A binder to this MORN repeat protein faced a chemically mixed surface. Its strands and loops set acidic and basic side chains beside exposed aromatic rings and prolines, so any partner covering them had to balance the burial of nonpolar surface against the cost of taking water from charged groups.

Target sequence: MIRVDEDDLDSEPYGPVLHREKPFTGETEDRLPDGTLVSRTTYVNGLPDGPEKEWYNDGSLRSEGQFQRGVPVGVQRTWNPDGNLVREIEFSDGGRVLHRRGFDTAGNVLWEDAG

Starting minibinder, 94 residues: MKNADVIAPQPSFARNMRKLRKSVVEGKVPKERAKKIAKGLVKRYGLSYKDALEIILEEIESYFEGKKRFLSEPALEALRKLEEFIEREKELHR

Predicted starting complex, target first:
Amino acid sequence: MIRVDEDDLDSEPYGPVLHREKPFTGETEDRLPDGTLVSRTTYVNGLPDGPEKEWYNDGSLRSEGQFQRGVPVGVQRTWNPDGNLVREIEFSDGGRVLHRRGFDTAGNVLWEDAG
Amino acid sequence: MKNADVIAPQPSFARNMRKLRKSVVEGKVPKERAKKIAKGLVKRYGLSYKDALEIILEEIESYFEGKKRFLSEPALEALRKLEEFIEREKELHR
């Protein structure tokens, strides 16, 4: 698996990401100047395809999800800085929102709707 | 009525917001990037410019909430200035 720094990728708005002028296939890492990992993304032919994770600046998990051909699929989860799950969004295979909900700090559903 | 829930997981938005936040952590005030992201949201999703700026502000605030103590003094000042800029920009471009 090829892994590169996210900052080495170029892209047009909403276009495929390129590494050395070619659509990138592999994994990226995005880091703060102090080395803290804040994102890891999987690409196929320049589009997000596979798992993606993001972290806060202290290394705690912020979000986690899946992509297919550049669109989110499955369940995307988001945590607040204190480590509590605050949001889930379910996407269809085509990237359409099927369901979403938010949580309070005790884990209770605060709101939800069918996309 | 619009919020960050649907937009936040979109790859282009997330990637650009990470670049914005990295500039803040470096002590820079990325005003032009904030405007560029907002204009992209207007074009992509048909939002008002004000609503697009609100989404950006909410993403910034949620990311750093409870984590400001991990920022250097220059980064804290940059964050404050960026938030102030976005608020002012919202009021000027209703």

All structures and effects described here were computed from a predicted interface, and none was measured.

In the starting model, binder helix 1 lay against target Arg87, Phe91 and Val97. Helix 2 placed Pro11 beside target Pro48 and Phe67, then directed Arg15, Arg18 and Lys22 toward target carboxylates. Helix 4 and the following loop reached the region around target Tyr56, Asp58 and Arg62. This design served as the first current lead, the best design so far, from which each variant was made and against which it was judged.

R18Y/Y63M/F64T/K67Y made predicted binding far weaker. Binder Arg18 had formed salt bridges with target Glu6, Asp30, Glu52 and Glu54, whereas tyrosine merely rested against target Ser39. Binder Met63 lacked the former hydrogen bonds to the target backbone, Tyr67 gave up the salt bridge to target Asp58, and Thr64 lost a marginal contact. The pose also shifted. Loss of polar pairing was a likely cause, although no single substitution could be blamed.

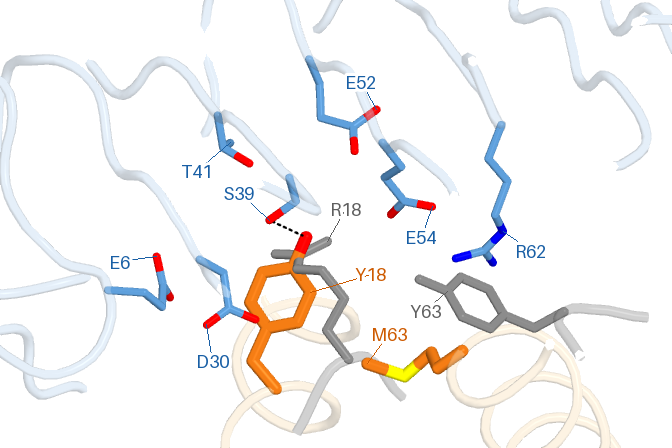
R18Y and Y63M are shown with old side chains in gray, new ones in orange, and target residues, including Asp30, Glu52, Glu54 and Arg62, in blue. The close-ups each come from a single predicted structure, whose polar contacts are dashed; the text follows the consensus of the predictions, so the two can differ.

With R21N/K22R/E59Y/Y63N, predicted affinity fell sharply. The binder could no longer be placed reliably, so its new contacts could not be read. In the current lead, binder Lys22 paired with target Asp7 and Asp30, binder Glu59 paired with target Arg62, and binder Tyr63 hydrogen-bonded to the backbone of target Trp55 and Asn57. Which change mattered most remained open.

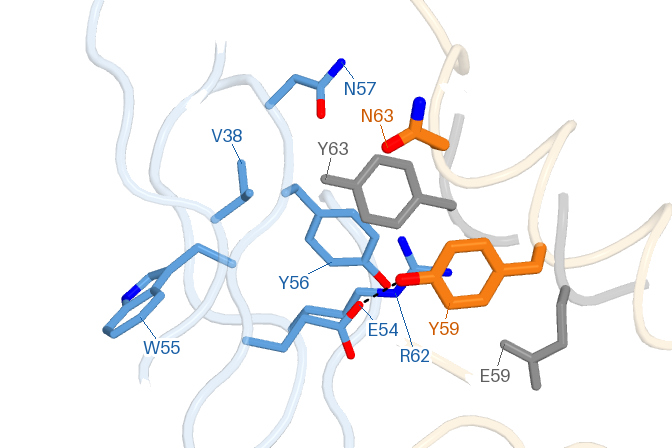
Y63N and E59Y are shown with target Trp55, Tyr56, Asn57 and Arg62.

S12A/K67V left predicted binding essentially unchanged. Binder Ala12 touched target Tyr14 as serine had. Binder Val67 lost the salt bridge to target Asp58 but lay against target Asn57 and Pro81, while binder Arg21 gained a salt bridge to target Glu54. The charge at position 67 seemed dispensable, or its loss was offset. Neither substitution was kept.

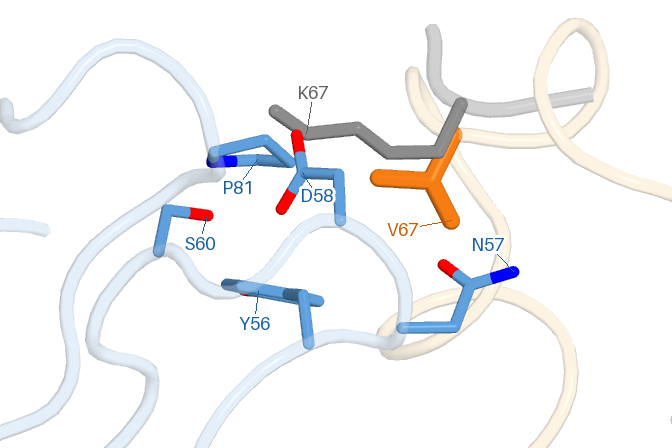
K67V is shown with target Asn57, Asp58 and Pro81.

K22H/Y63L was disfavored by the calculation. Binder His22 hydrogen-bonded to target Asp30 and touched target Leu32, but lacked lysine's salt bridges. Binder Leu63 still met target Arg62, but had no hydroxyl for the target backbone and no longer reached target Tyr56. Either loss could have accounted for the decline.

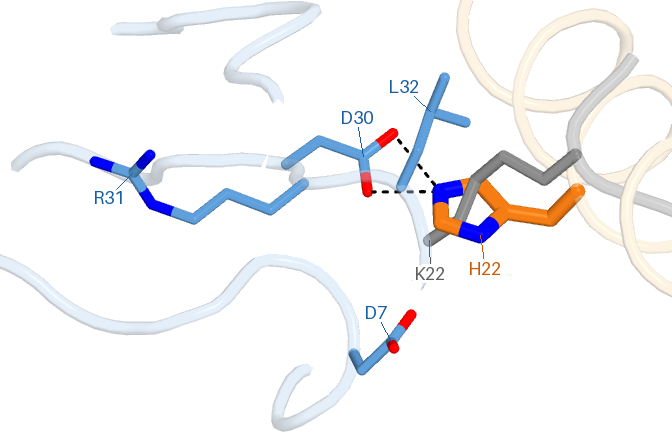
K22H is shown with target Asp7, Asp30, Arg31 and Leu32.

E65V came out level in the prediction. In the loop after helix 4, binder Glu65 had only grazed target Pro81, and valine made fuller contact with that ring. This small nonpolar gain apparently counted for little, and the current lead stayed.

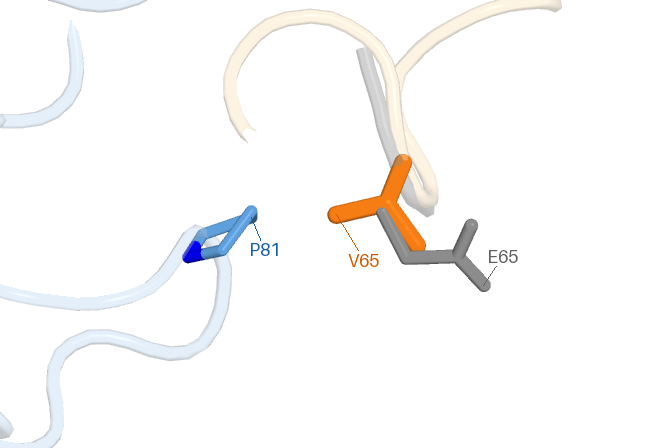
E65V is shown beside target Pro81.

With P9A, predicted affinity rose. Binder Pro9, at the end of helix 1, had contacted target Gln76 and Phe91, and alanine retained only Phe91. The contacts therefore did not explain the gain. Alanine restores a backbone NH and generally suits a helix better than proline, which may have eased the local geometry. This variant became the current lead.

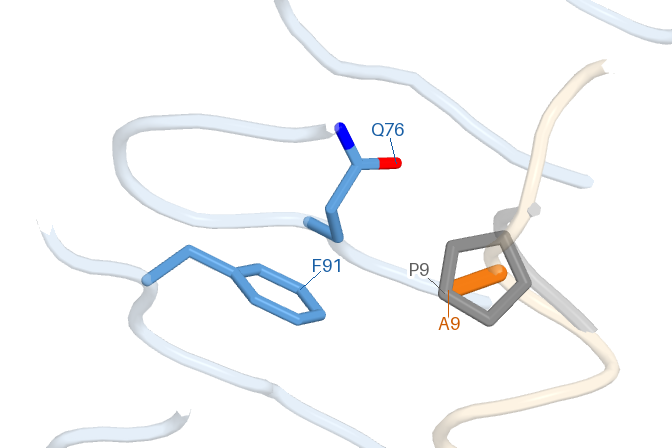
P9A is shown with target Gln76 and Phe91.

V6L/R15L greatly reduced predicted binding. Binder Leu15 remained against target Glu6 and Val17, but could not reproduce arginine's salt bridge to Glu6 or its hydrogen bonds to target Ser11 and the Leu9 backbone. At binder position 6, contact moved from target Val97 to Phe91, and binder Asn3, Ala9 and Gln10 lost their partners. Both the missing guanidinium group and the disturbance around helix 1 were plausible causes.

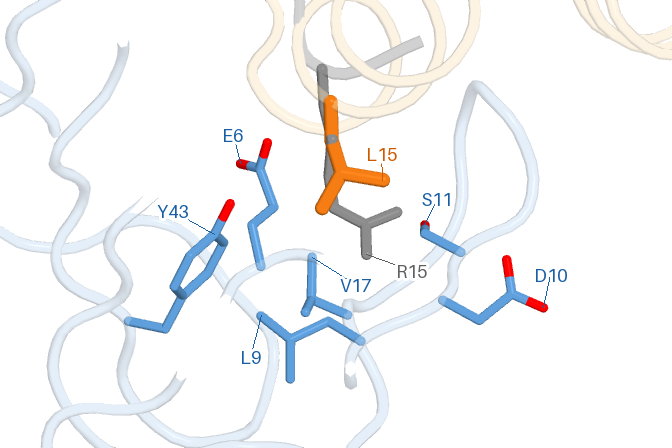
R15L is shown with target Glu6, Leu9, Ser11 and Val17.

L47I/E65P had no clear effect on predicted affinity and was not retained. Binder position 47 made no lasting target contact with either side chain, and proline at 65 removed only a glancing approach to target Pro81. Both loop positions appeared peripheral.

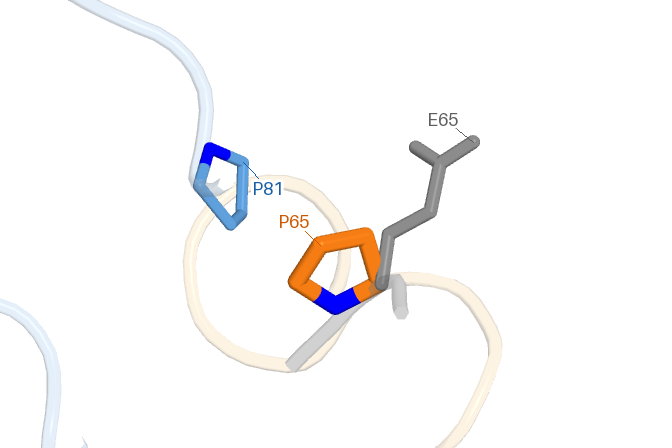
E65P is shown with target Pro81.

A9G/Q10L/K36E/E65D came out behind in the prediction. Binder Gly9 lacked the methyl group that had met target Phe91, and glycine may also have loosened the helix. Binder Leu10 kept the contact with target Pro72, Glu36 lost the one with target Pro13, and Asp65 remained marginal. Farther away, binder Arg18 exchanged its salt bridge to target Glu52 for one to Glu6. These effects could not be separated.

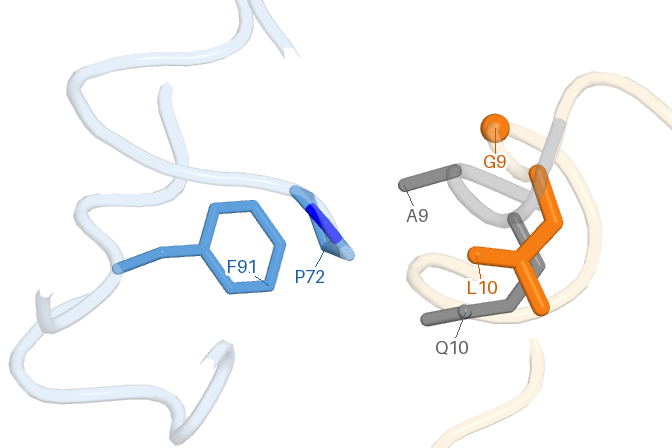
A9G and Q10L are shown with target Pro72 and Phe91.

For D5F/P11V/S12M/F70R, predicted binding was weaker. Binder Phe5 lay against target Arg87 and Trp111 but forfeited aspartate's salt bridge to target Arg100. Binder Val11 kept proline's partners, Met12 additionally reached target Val17, and Arg70 hydrogen-bonded to the backbone of target Asn57. The additions apparently did not repay the losses, which included the link between binder Gln10 and target Pro72 and that between binder Arg18 and target Glu52.

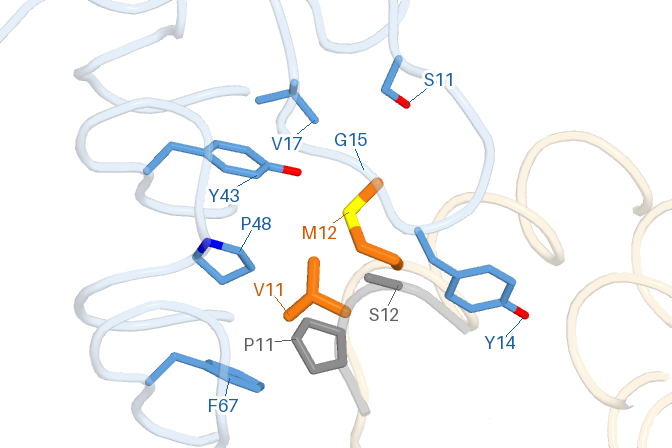
P11V and S12M are shown with target Tyr14, Val17, Pro48 and Phe67.

Q10A alone lowered predicted affinity. Binder Gln10, between helices 1 and 2, had rested on target Pro72, which alanine failed to hold. Binder Ala9 also left target Phe91, and binder Arg18 again traded target Glu52 for Glu6. A longer side chain in this connector may have helped seat both helices, although the earlier Leu10 variant had declined even with Pro72 contact intact.

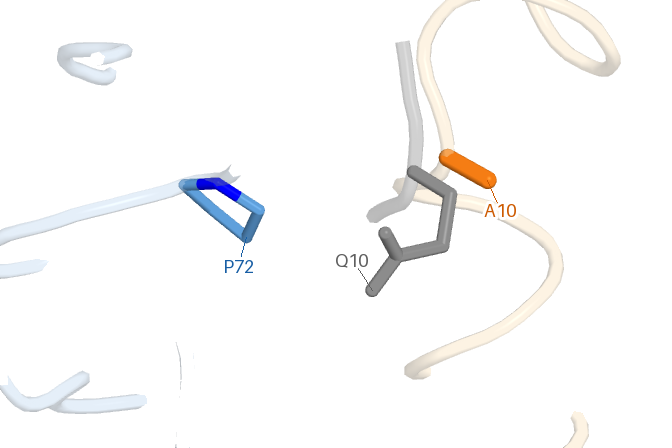
Q10A is shown with target Pro72.

R18F was strongly disfavored by the calculation. In the current lead, binder Arg18 formed salt bridges with target Asp30, Glu52 and Glu54 and a hydrogen bond with Ser39. Phenylalanine lay against target Asp30 and Val38, offering neither charge nor hydrogen-bond donors. Consistent with the earlier tyrosine variant, this single substitution suggested that aromatic bulk could not replace a cation among these carboxylates.

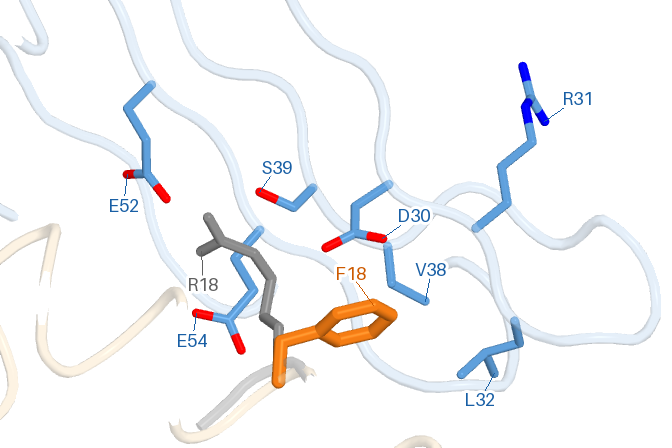
R18F is shown with target Asp30, Val38, Ser39, Glu52 and Glu54.

After N3G/S12A, predicted binding was about the same. Binder Gly3 lost the hydrogen bond to target Arg100, while Ala12 preserved contact with target Tyr14. A hydrogen bond so near the chain end probably contributed little. The current lead was retained.

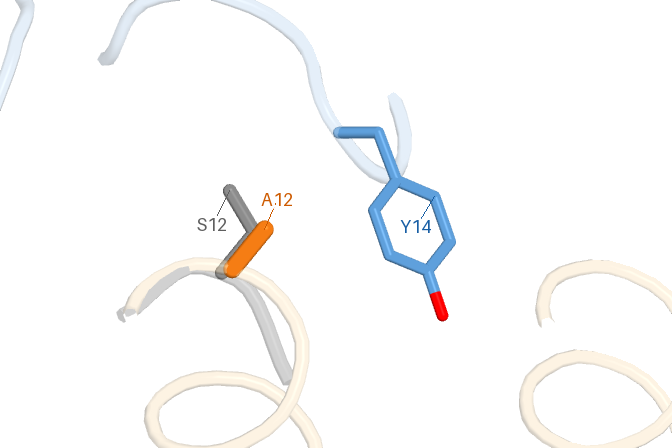
S12A is shown beside target Tyr14.

K50E made no appreciable difference to predicted affinity and was set aside. Neither lysine nor glutamate at this helix 4 position engaged the target, which probably explained why reversing the charge was tolerated.

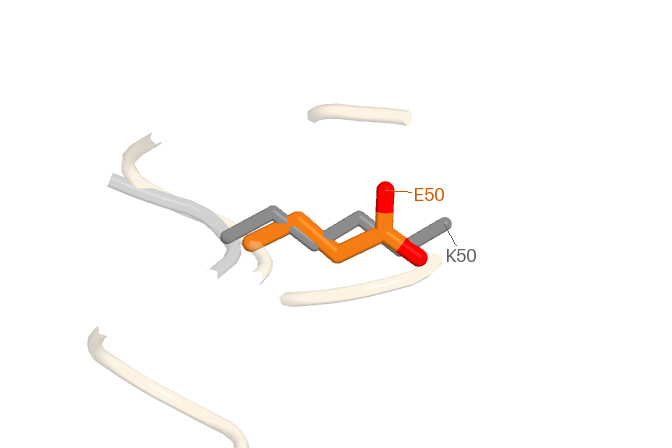
K50E is shown with no target residue close enough to be drawn.

S12A/A14K improved predicted binding. Binder Ala14 had made no persistent contact, but lysine reached from helix 2 to form salt bridges with target Glu52 and Glu54 and a hydrogen bond with Ser63. It also lay along target Glu54, where binder Arg18 had rested. Binder Ala12 simply maintained contact with target Tyr14, so fuller pairing of the acidic patch was the likelier explanation. Both substitutions entered the current lead.

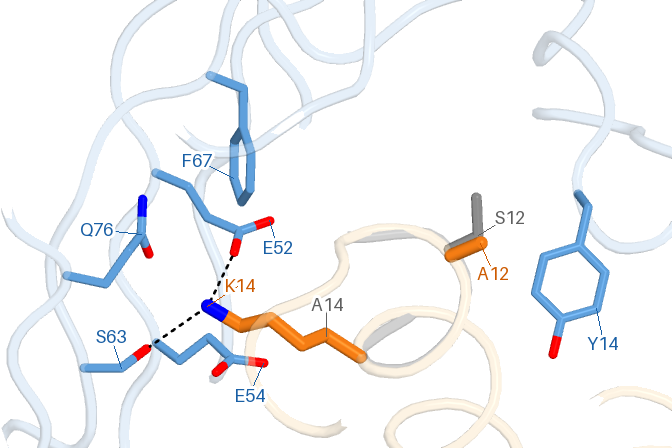
A14K and S12A are shown with target Tyr14, Glu52, Glu54 and Ser63.

With R44A, predicted affinity held steady. Shortening binder Arg44 in helix 3 removed its contact with target Tyr14, while binder Asp5 gained a salt bridge to target Arg87. The arginine's contact with the ring appeared nonessential, but the substitution was not carried forward.

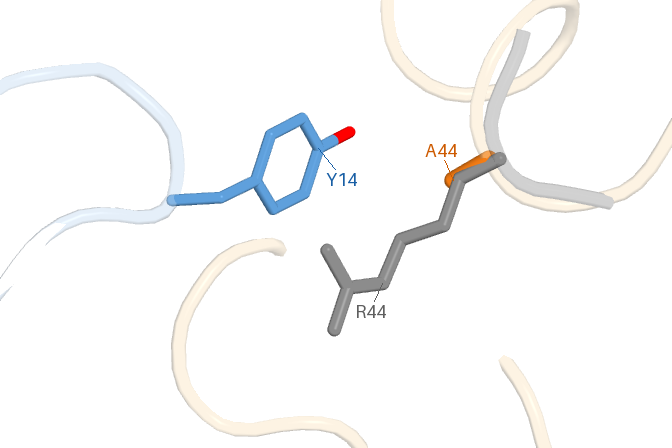
R44A is shown with target Tyr14.

The reversion A12S left predicted binding effectively unchanged. Serine and alanine both touched target Tyr14. Because this variant retained binder Lys14 with the original serine, it identified A14K as the source of the earlier gain. The current lead kept Ala12.

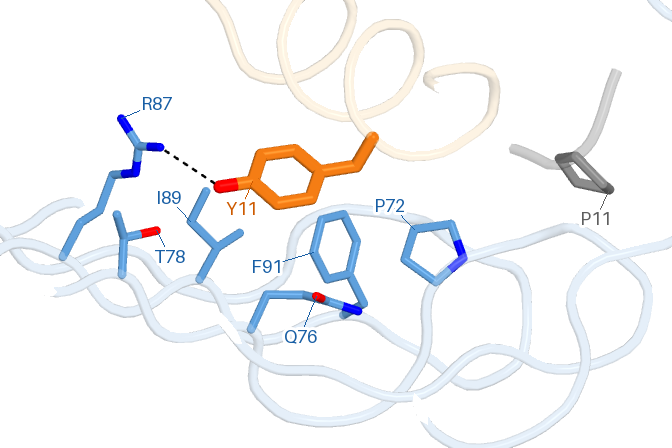
A12S is shown beside target Tyr14.

D5Q/P11Y/R15S/L41Y came out far behind in the prediction. Binder Pro11 had fitted against target Pro48 and Phe67, whereas the larger tyrosine lay among target Pro72, Gln76, Ile89 and Phe91 in a shifted pose. Binder Gln5 and Ser15 lost the salt bridges to target Arg100 and Glu6, respectively. New contacts between binder Tyr41 and target Tyr14 did not compensate. Bulk at position 11 and the missing charges may both have unseated the binder.

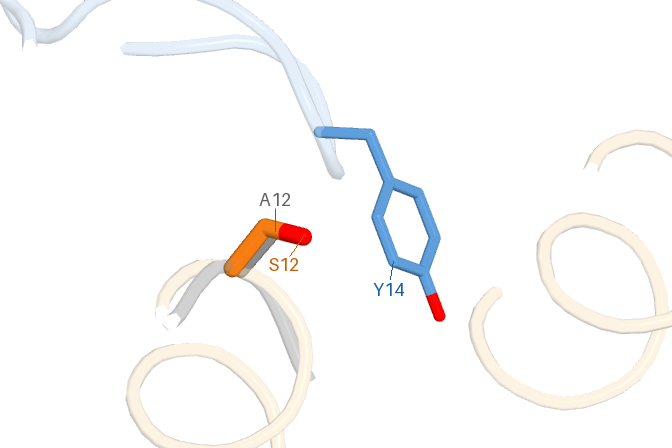
P11Y is shown with the old binder laid onto the new pose, near target Pro72, Gln76, Arg87, Ile89 and Phe91.

N16M/E26K/K36E/F70L gave stronger predicted binding. Binder Asn16 had only brushed target Tyr14, whereas methionine lay against both that ring and target Pro13. Binder Leu70 kept contact with target Asp58 and added Asn57. Despite their reversed charges, binder Lys26 and Glu36 still met target Pro33 and Pro13, respectively, while binder Lys67 lost its hydrogen bond to the backbone of target Pro81. Better nonpolar coverage by methionine was a plausible explanation, but it was not tested alone. All four substitutions were kept.

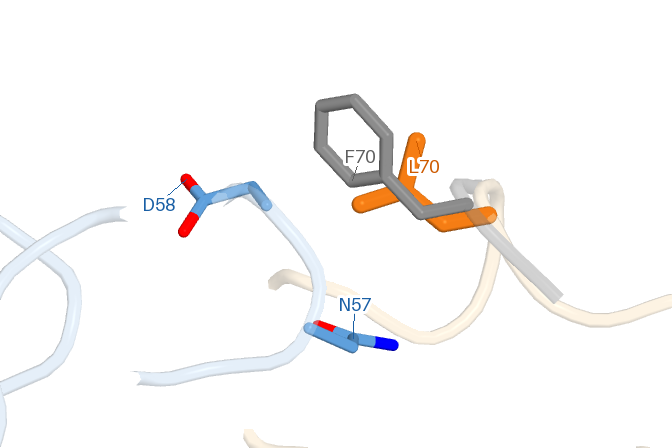
F70L is shown with target Asn57 and Asp58.

The best design overall carried P9A/S12A/A14K/N16M/E26K/K36E/F70L. Its interface was modelled with confidence, and its predicted binding was far stronger than that of the starting design.

Final sequence: MKNADVIAAQPAFKRMMRKLRKSVVKGKVPKERAKEIAKGLVKRYGLSYKDALEIILEEIESYFEGKKRLLSEPALEALRKLEEFIEREKELHR

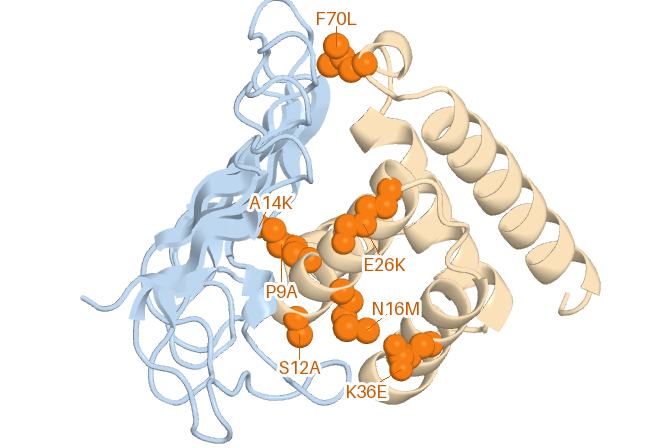
The whole final complex is shown with the target in pale blue, the binder in pale orange, and side chains that differ from the start as orange spheres.

Taken together, the predictions favored a binder whose helix 2 presented long, positively charged side chains to the target's carboxylates. The clearest evidence was for binder Arg18, facing target Asp30, Glu52 and Glu54, and for binder Lys14, sharing those glutamates. Variants with several substitutions also supported keeping binder Arg15 and Lys22, along with Asp5 opposite target Arg100 and Tyr63, whose ring and hydroxyl suited the region around target Tyr56.

Around these polar contacts, the calculation preferred alanine at binder position 9 against target Phe91, and glutamine over alanine at position 10 against target Pro72. Less directly, it supported a compact residue at binder position 11 and methionine at 16 over target Pro13 and Tyr14. Binder positions 3, 44, 47, 50 and 65 tolerated change, and position 12 accepted serine or alanine equally. The changes to avoid were an aromatic ring in place of Arg18, truncation of Gln10 and, on the evidence of combined substitutions, added bulk at position 11 or removal of the charged and hydrogen-bonding groups at binder positions 5, 15, 22 and 63.